# An antibody Fv against a LysR-type helix-turn-helix domain

The target is a LysR-type helix-turn-helix domain from a protein of an unclassified Aureimonas. The site combines its N-terminal tail with neighbouring helices and a loop, mixing hydrophobic and acidic side chains. All structures and binding outcomes here are computed; none comes from an experiment.

Target: MTIELRHLRCALAAADHGSFRRAAGALGVRPSSVSRRIRDLEAMLDVKIFVRSSGGVQVTASGQGFRGGPGKPDQCLEWIAC

Starting Fv: VH: EVQLLESGPELVRLGASVKVSCKASGYTFTSVYDYWVKQSHGKSLEWIGYILHEVGFTSYNQKFKGKATLTVDKSSSTAFMHLNSLTSEDSAVYYCARPAYDYETGIIHDYWGQGTSVTVSS VL: DIVMTQAAPSVPVTPGESVSISCRSSKSLVDSNGYNGLYWFLQRPGQSPQLLIYRASNRASGVPDRFSGSGSGTAFTLRISKVEAEDVGVYYCMQHLQLRTTFGGGTKLDVK

Numbering runs sequentially along each chain, with no antibody scheme. Binder residues are labelled heavy or light; unlabelled residues are the target's.

## The light-chain loops and CDR-H2

In step 1, light N33T/L99F is predicted to impair binding severely. Originally light N33 rests against M1, while light L99 touches I3 and shares a backbone hydrogen bond with M44. The mutant cannot be placed reliably. A phenyl ring may crowd that backbone pairing, but either mutation could be responsible.

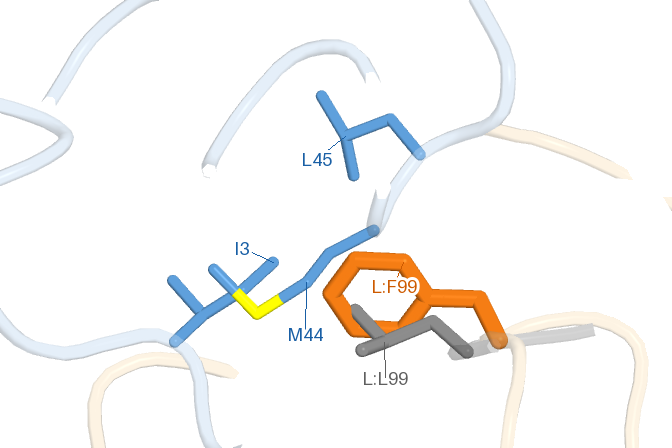
Light L99F laid onto the earlier pose near I3, M44 and L45, with the old side chain gray, the new one orange and target residues blue. The close-ups each come from a single predicted structure, whose polar contacts are dashed; the text goes by what most predictions agree on, which may be fewer bonds.

In step 2, the predicted effect of heavy Y50G/light D31E is a large loss of binding, again without a trustworthy pose. Glycine removes the ring that covers L45, and glutamate lengthens a side chain that hydrogen-bonds to the M1 backbone. Either could be costly.

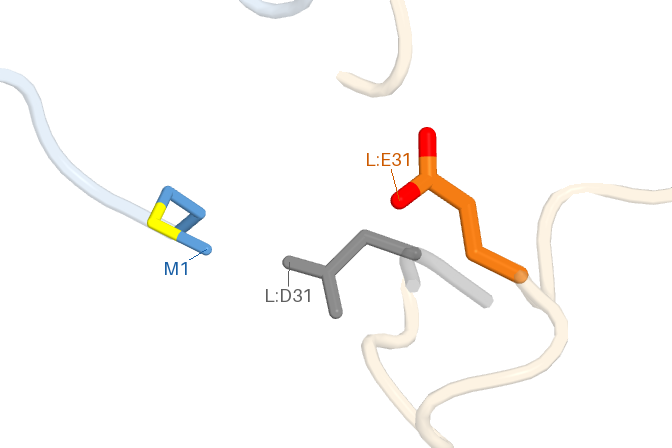
Light D31E laid onto the earlier pose beside M1.

The step 3 mutant, heavy V55I/light Q98I, should bind more tightly than the start. Heavy I55 keeps valine's contact with L12 and also reaches F66, while light I98 lies against D46 as glutamine did. An extra methyl group plausibly suits the hydrophobic patch, though the mutations are not tested separately. This becomes the best design so far.

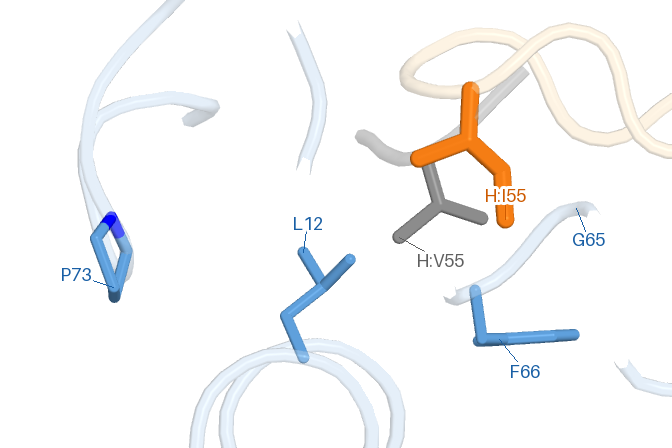
Heavy V55I with L12, G65, F66 and P73.

Following light R55W in step 4, the target is expected to be bound about as well as by the best design so far. Arginine only grazes M1 and T2, whereas tryptophan settles against M1. Heavy V32 gains L5 and light S32 hydrogen-bonds to D40, but heavy I55 loses L12. These changes may cancel, and the mutation is not kept.

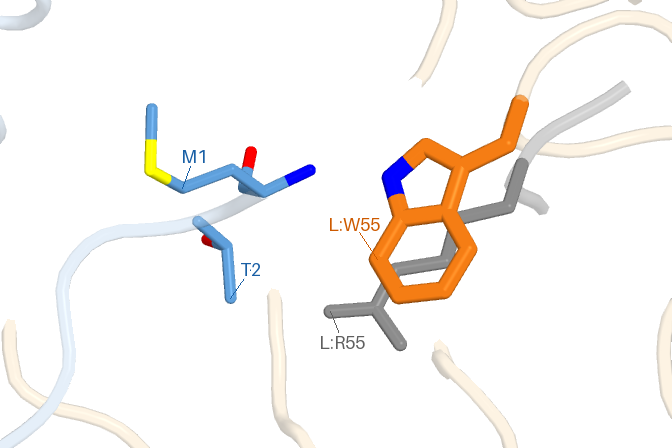
Light R55W beside M1 and T2.

With heavy F57Y/light S32D in step 5, predicted binding deteriorates sharply and no dependable pose emerges. Heavy F57 had contacted V47 and F66, and light S32 sat at the edge of D40. Placing one carboxylate near another is a plausible cause, though this pair cannot establish it.

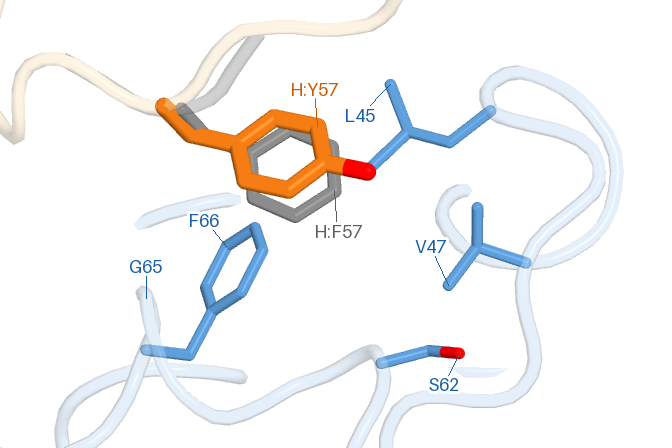
Heavy F57Y laid onto the earlier pose near L45, V47 and F66.

In step 6, the computed effect of light S32T/R100G is weaker binding. Threonine turns a marginal contact with D40 into a hydrogen bond, but glycine gives up arginine's slight contact with D46, and heavy I55 loses L12. Removing a positive charge near an acid, or loosening CDR-L3, may outweigh the new bond.

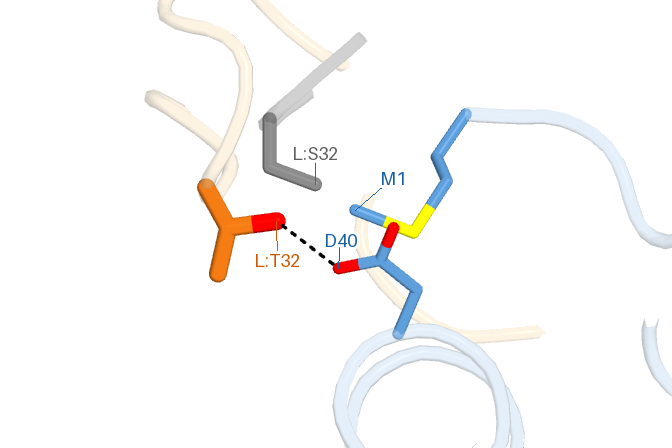
Light S32T with M1 and D40.

The step 7 mutant, heavy F57N/light R55L, should bind much like the best design so far, and is not kept. The pose shifts: heavy N57 trades V47 and F66 for L77 and W79, hydrogen-bonding to the L77 backbone, while light L55 just brushes M1. Heavy Y50 hydrogen-bonds to W79, heavy V32 and heavy Y33 gain L5 and I3 respectively, and heavy I55 loses L12. It looks like an even exchange.

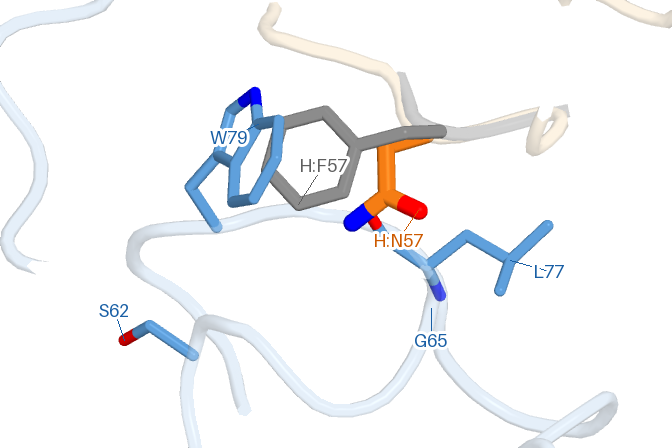
Heavy F57N near L77 and W79, with the old binder laid onto the new pose.

After heavy E54D in step 8, predicted binding is essentially unchanged. The shorter acid touches L77 instead of C76. Neither offers a charged partner, which may explain the indifference, and glutamate stays.

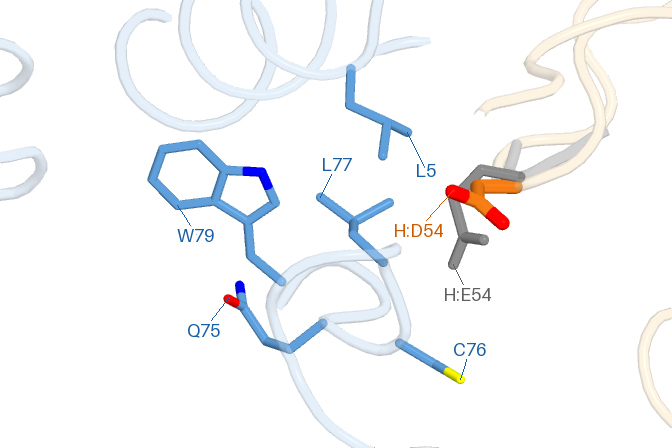
Heavy E54D with C76, L77 and W79.

## CDR-H3 and the target's first helix

If heavy Y103R is introduced, as in step 9, binding is predicted to improve. Tyrosine simply leans on E4, whereas arginine forms a salt bridge with it, and heavy Y101 gains contact with T2. The charge pair apparently outweighs the nearness of positively charged R6. This single mutation is carried forward.

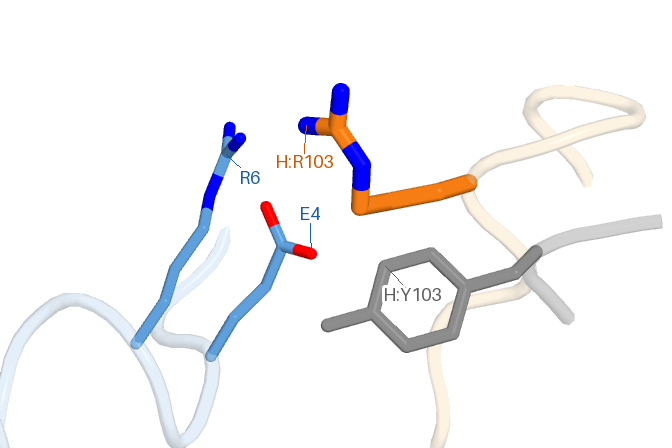
Heavy Y103R with E4 and R6, the old binder laid onto the new pose.

In step 10, heavy Y101R/I108L lowers predicted binding relative to that design. Heavy R101 gives up tyrosine's packing against T2 and E4 and takes over the E4 salt bridge, also close to R6, while heavy R103 loses it. Heavy position 108 skims T2 with either residue, and light D31 loses its hydrogen bond to M1. The second arginine seems to displace the first rather than add to it.

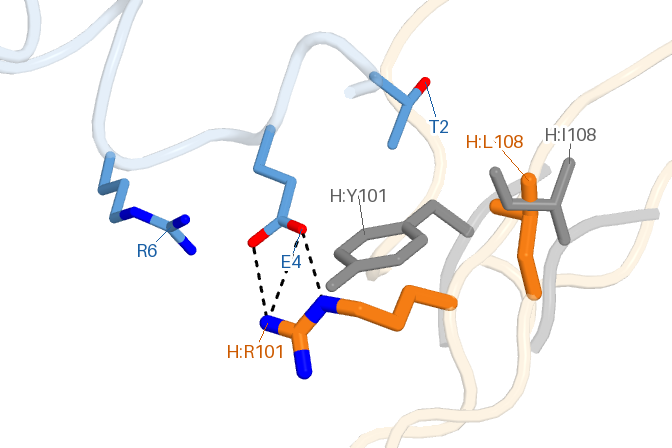
Heavy Y101R/I108L with T2, E4 and R6.

The step 11 mutant, heavy Y101P/R103E, should bind less well than the best design so far. Proline keeps T2 but loses E4, and glutamate replaces the salt bridge with a like-charge contact. The pose shifts, separating heavy V32 from E4 and breaking a hydrogen bond from light R55 to T2. Repulsion is a likely contributor, although proline may also reshape the loop.

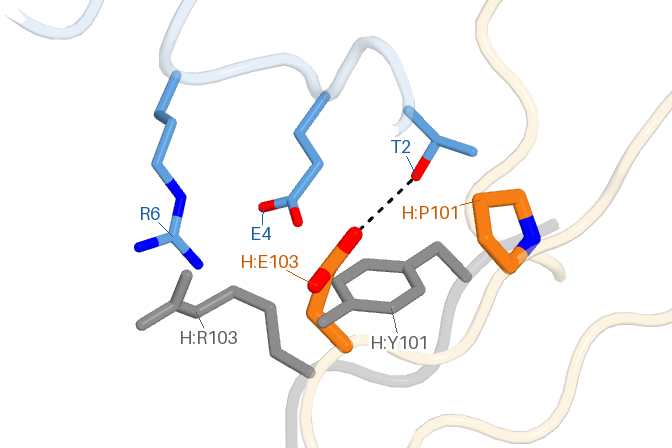
Heavy Y101P/R103E with T2, E4 and R6.

Following heavy R103P/light L99I in step 12, the target is expected to be bound more weakly. In a shifted pose, heavy P103 makes no lasting contact. Light I99 retains I3, M44 and the backbone hydrogen bond, and adds L45. That extra packing probably cannot repay the lost salt bridge.

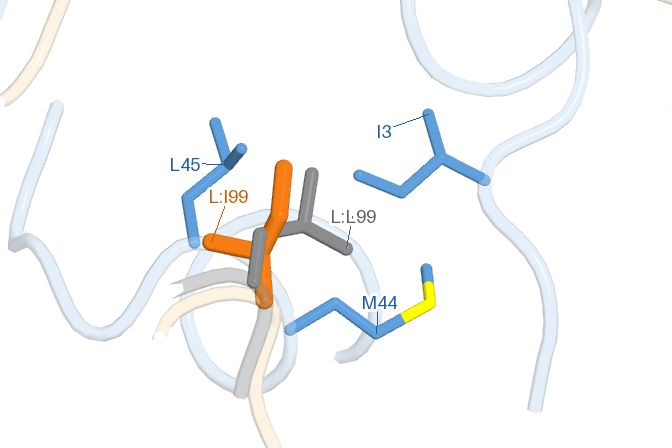
Light L99I with I3, M44 and L45.

With heavy Y101P/light N33D in step 13, predicted binding falls steeply. The Fv adopts a different pose, with heavy P101 leaving T2 and E4 and only glancing off W79. Light N33 had hydrogen-bonded to D40; the aspartate instead forms salt bridges with R9 and R37. An acid may be unwelcome beside D40, and the new charge pairs do not rescue the design.

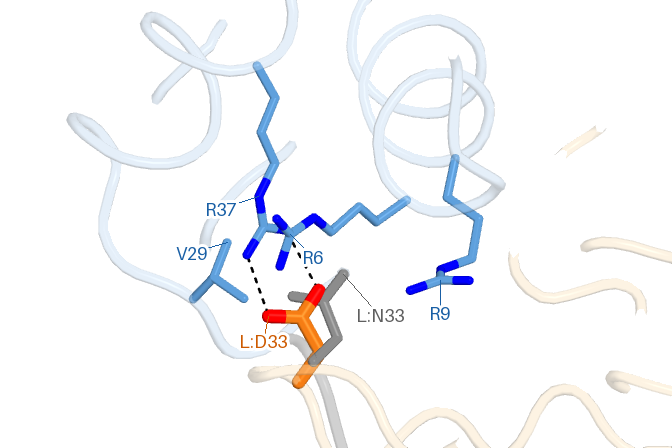
Light N33D with R6, R9 and R37, the old binder laid onto the new pose.

## Around M1 and the hydrophobic patch

In step 14, the predicted effect of light R55W/T101L is stronger binding, making this the best design so far. Tryptophan exchanges arginine's hydrogen bond to T2 for packing against M1, and the hydrogen bond to D40 passes from light N33 to light S32. Light position 101 has no persistent target contact before or after. Since light R55W alone was neutral in step 4, the gain may depend on the leucine or on the heavy R103 now present; the contacts do not settle it.

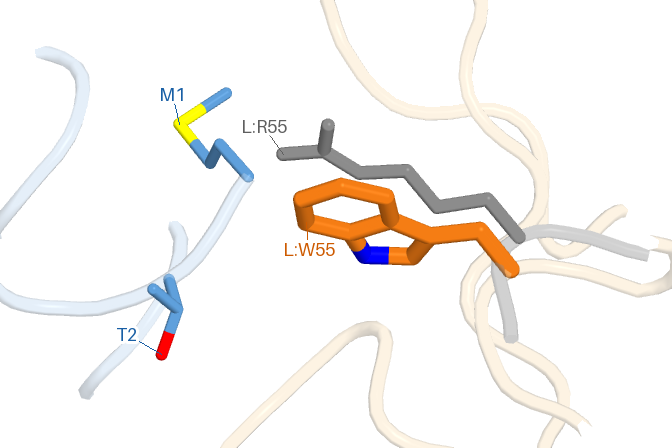
Light R55W next to M1 and T2.

The step 15 mutant, heavy E54I, should bind about as well as the best design so far. Glutamate hardly reaches W79, while isoleucine nestles against L8 and C76. The added hydrophobic contact brings no clear predicted benefit and is not kept.

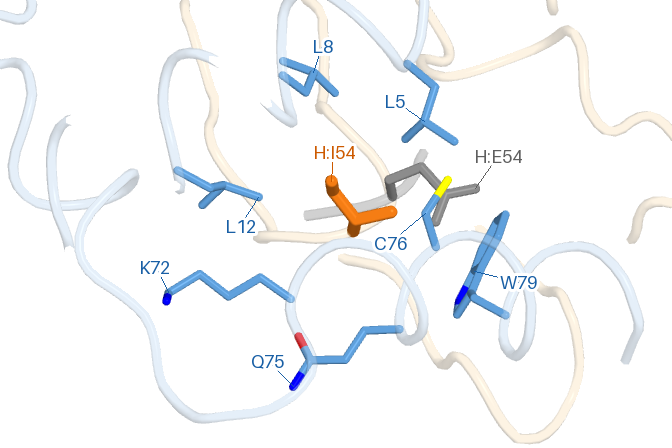
Heavy E54I with L8, C76 and W79.

After heavy F57Y/light I98K in step 16, predicted binding is about the same, and neither mutation is kept. Tyrosine meets F66 as phenylalanine did. Lysine stays against D46 and hydrogen-bonds to the A43 backbone, without forming a salt bridge. Tolerance of tyrosine here points toward light S32D as the trouble in step 5, though the backgrounds differ.

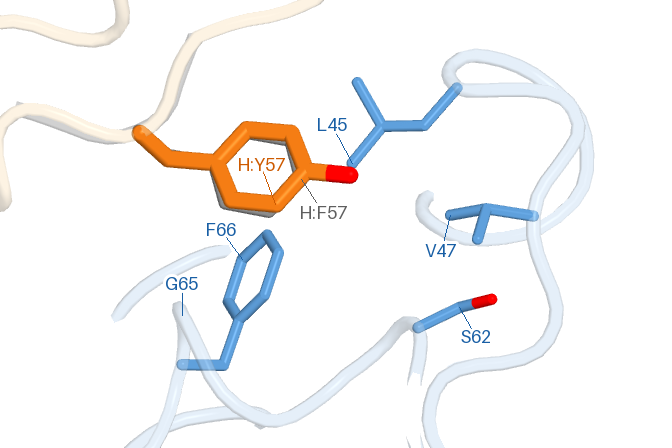
Heavy F57Y with L45, V47 and F66.

## What the target wants

The best design overall comes from step 14 and carries heavy V55I/Y103R and light R55W/Q98I/T101L. It has a confidently modelled interface and is predicted to bind far better than the start.

Final Fv: VH: EVQLLESGPELVRLGASVKVSCKASGYTFTSVYDYWVKQSHGKSLEWIGYILHEIGFTSYNQKFKGKATLTVDKSSSTAFMHLNSLTSEDSAVYYCARPAYDRETGIIHDYWGQGTSVTVSS VL: DIVMTQAAPSVPVTPGESVSISCRSSKSLVDSNGYNGLYWFLQRPGQSPQLLIYWASNRASGVPDRFSGSGSGTAFTLRISKVEAEDVGVYYCMQHLILRLTFGGGTKLDVK

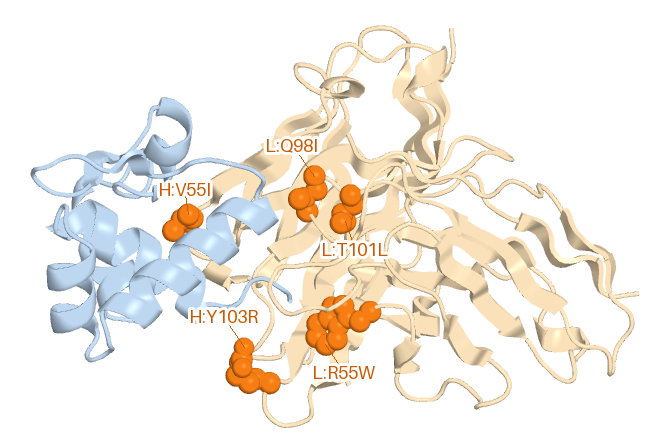
The final complex, target pale blue and binder pale orange, with side chains that differ from the start as orange spheres.

The predictions favor arginine at heavy 103 to pair with E4, the only gain traced to a single mutation, with heavy Y101 lying against T2 and E4. They favor hydrophobic cover for the helices: heavy V32 on I3, L5 and L8, heavy Y50 on L45, heavy I55 on L12 and F66, and an aromatic ring at heavy 57 in this pose. On the light chain, the favored arrangement has light D31 and light W55 holding M1, a small hydroxyl at light 32 for D40, light I98 against D46, and an aliphatic residue at light 99 touching I3 while its backbone pairs with M44. Heavy 54 tolerates both acidic and hydrophobic residues.

The predictions argue against acids facing E4 or D40, a competing arginine at heavy 101, prolines at heavy 101 or heavy 103, and glycine at heavy 50 or light 100. Each of these warnings comes from paired mutations, so the individual blame remains an inference.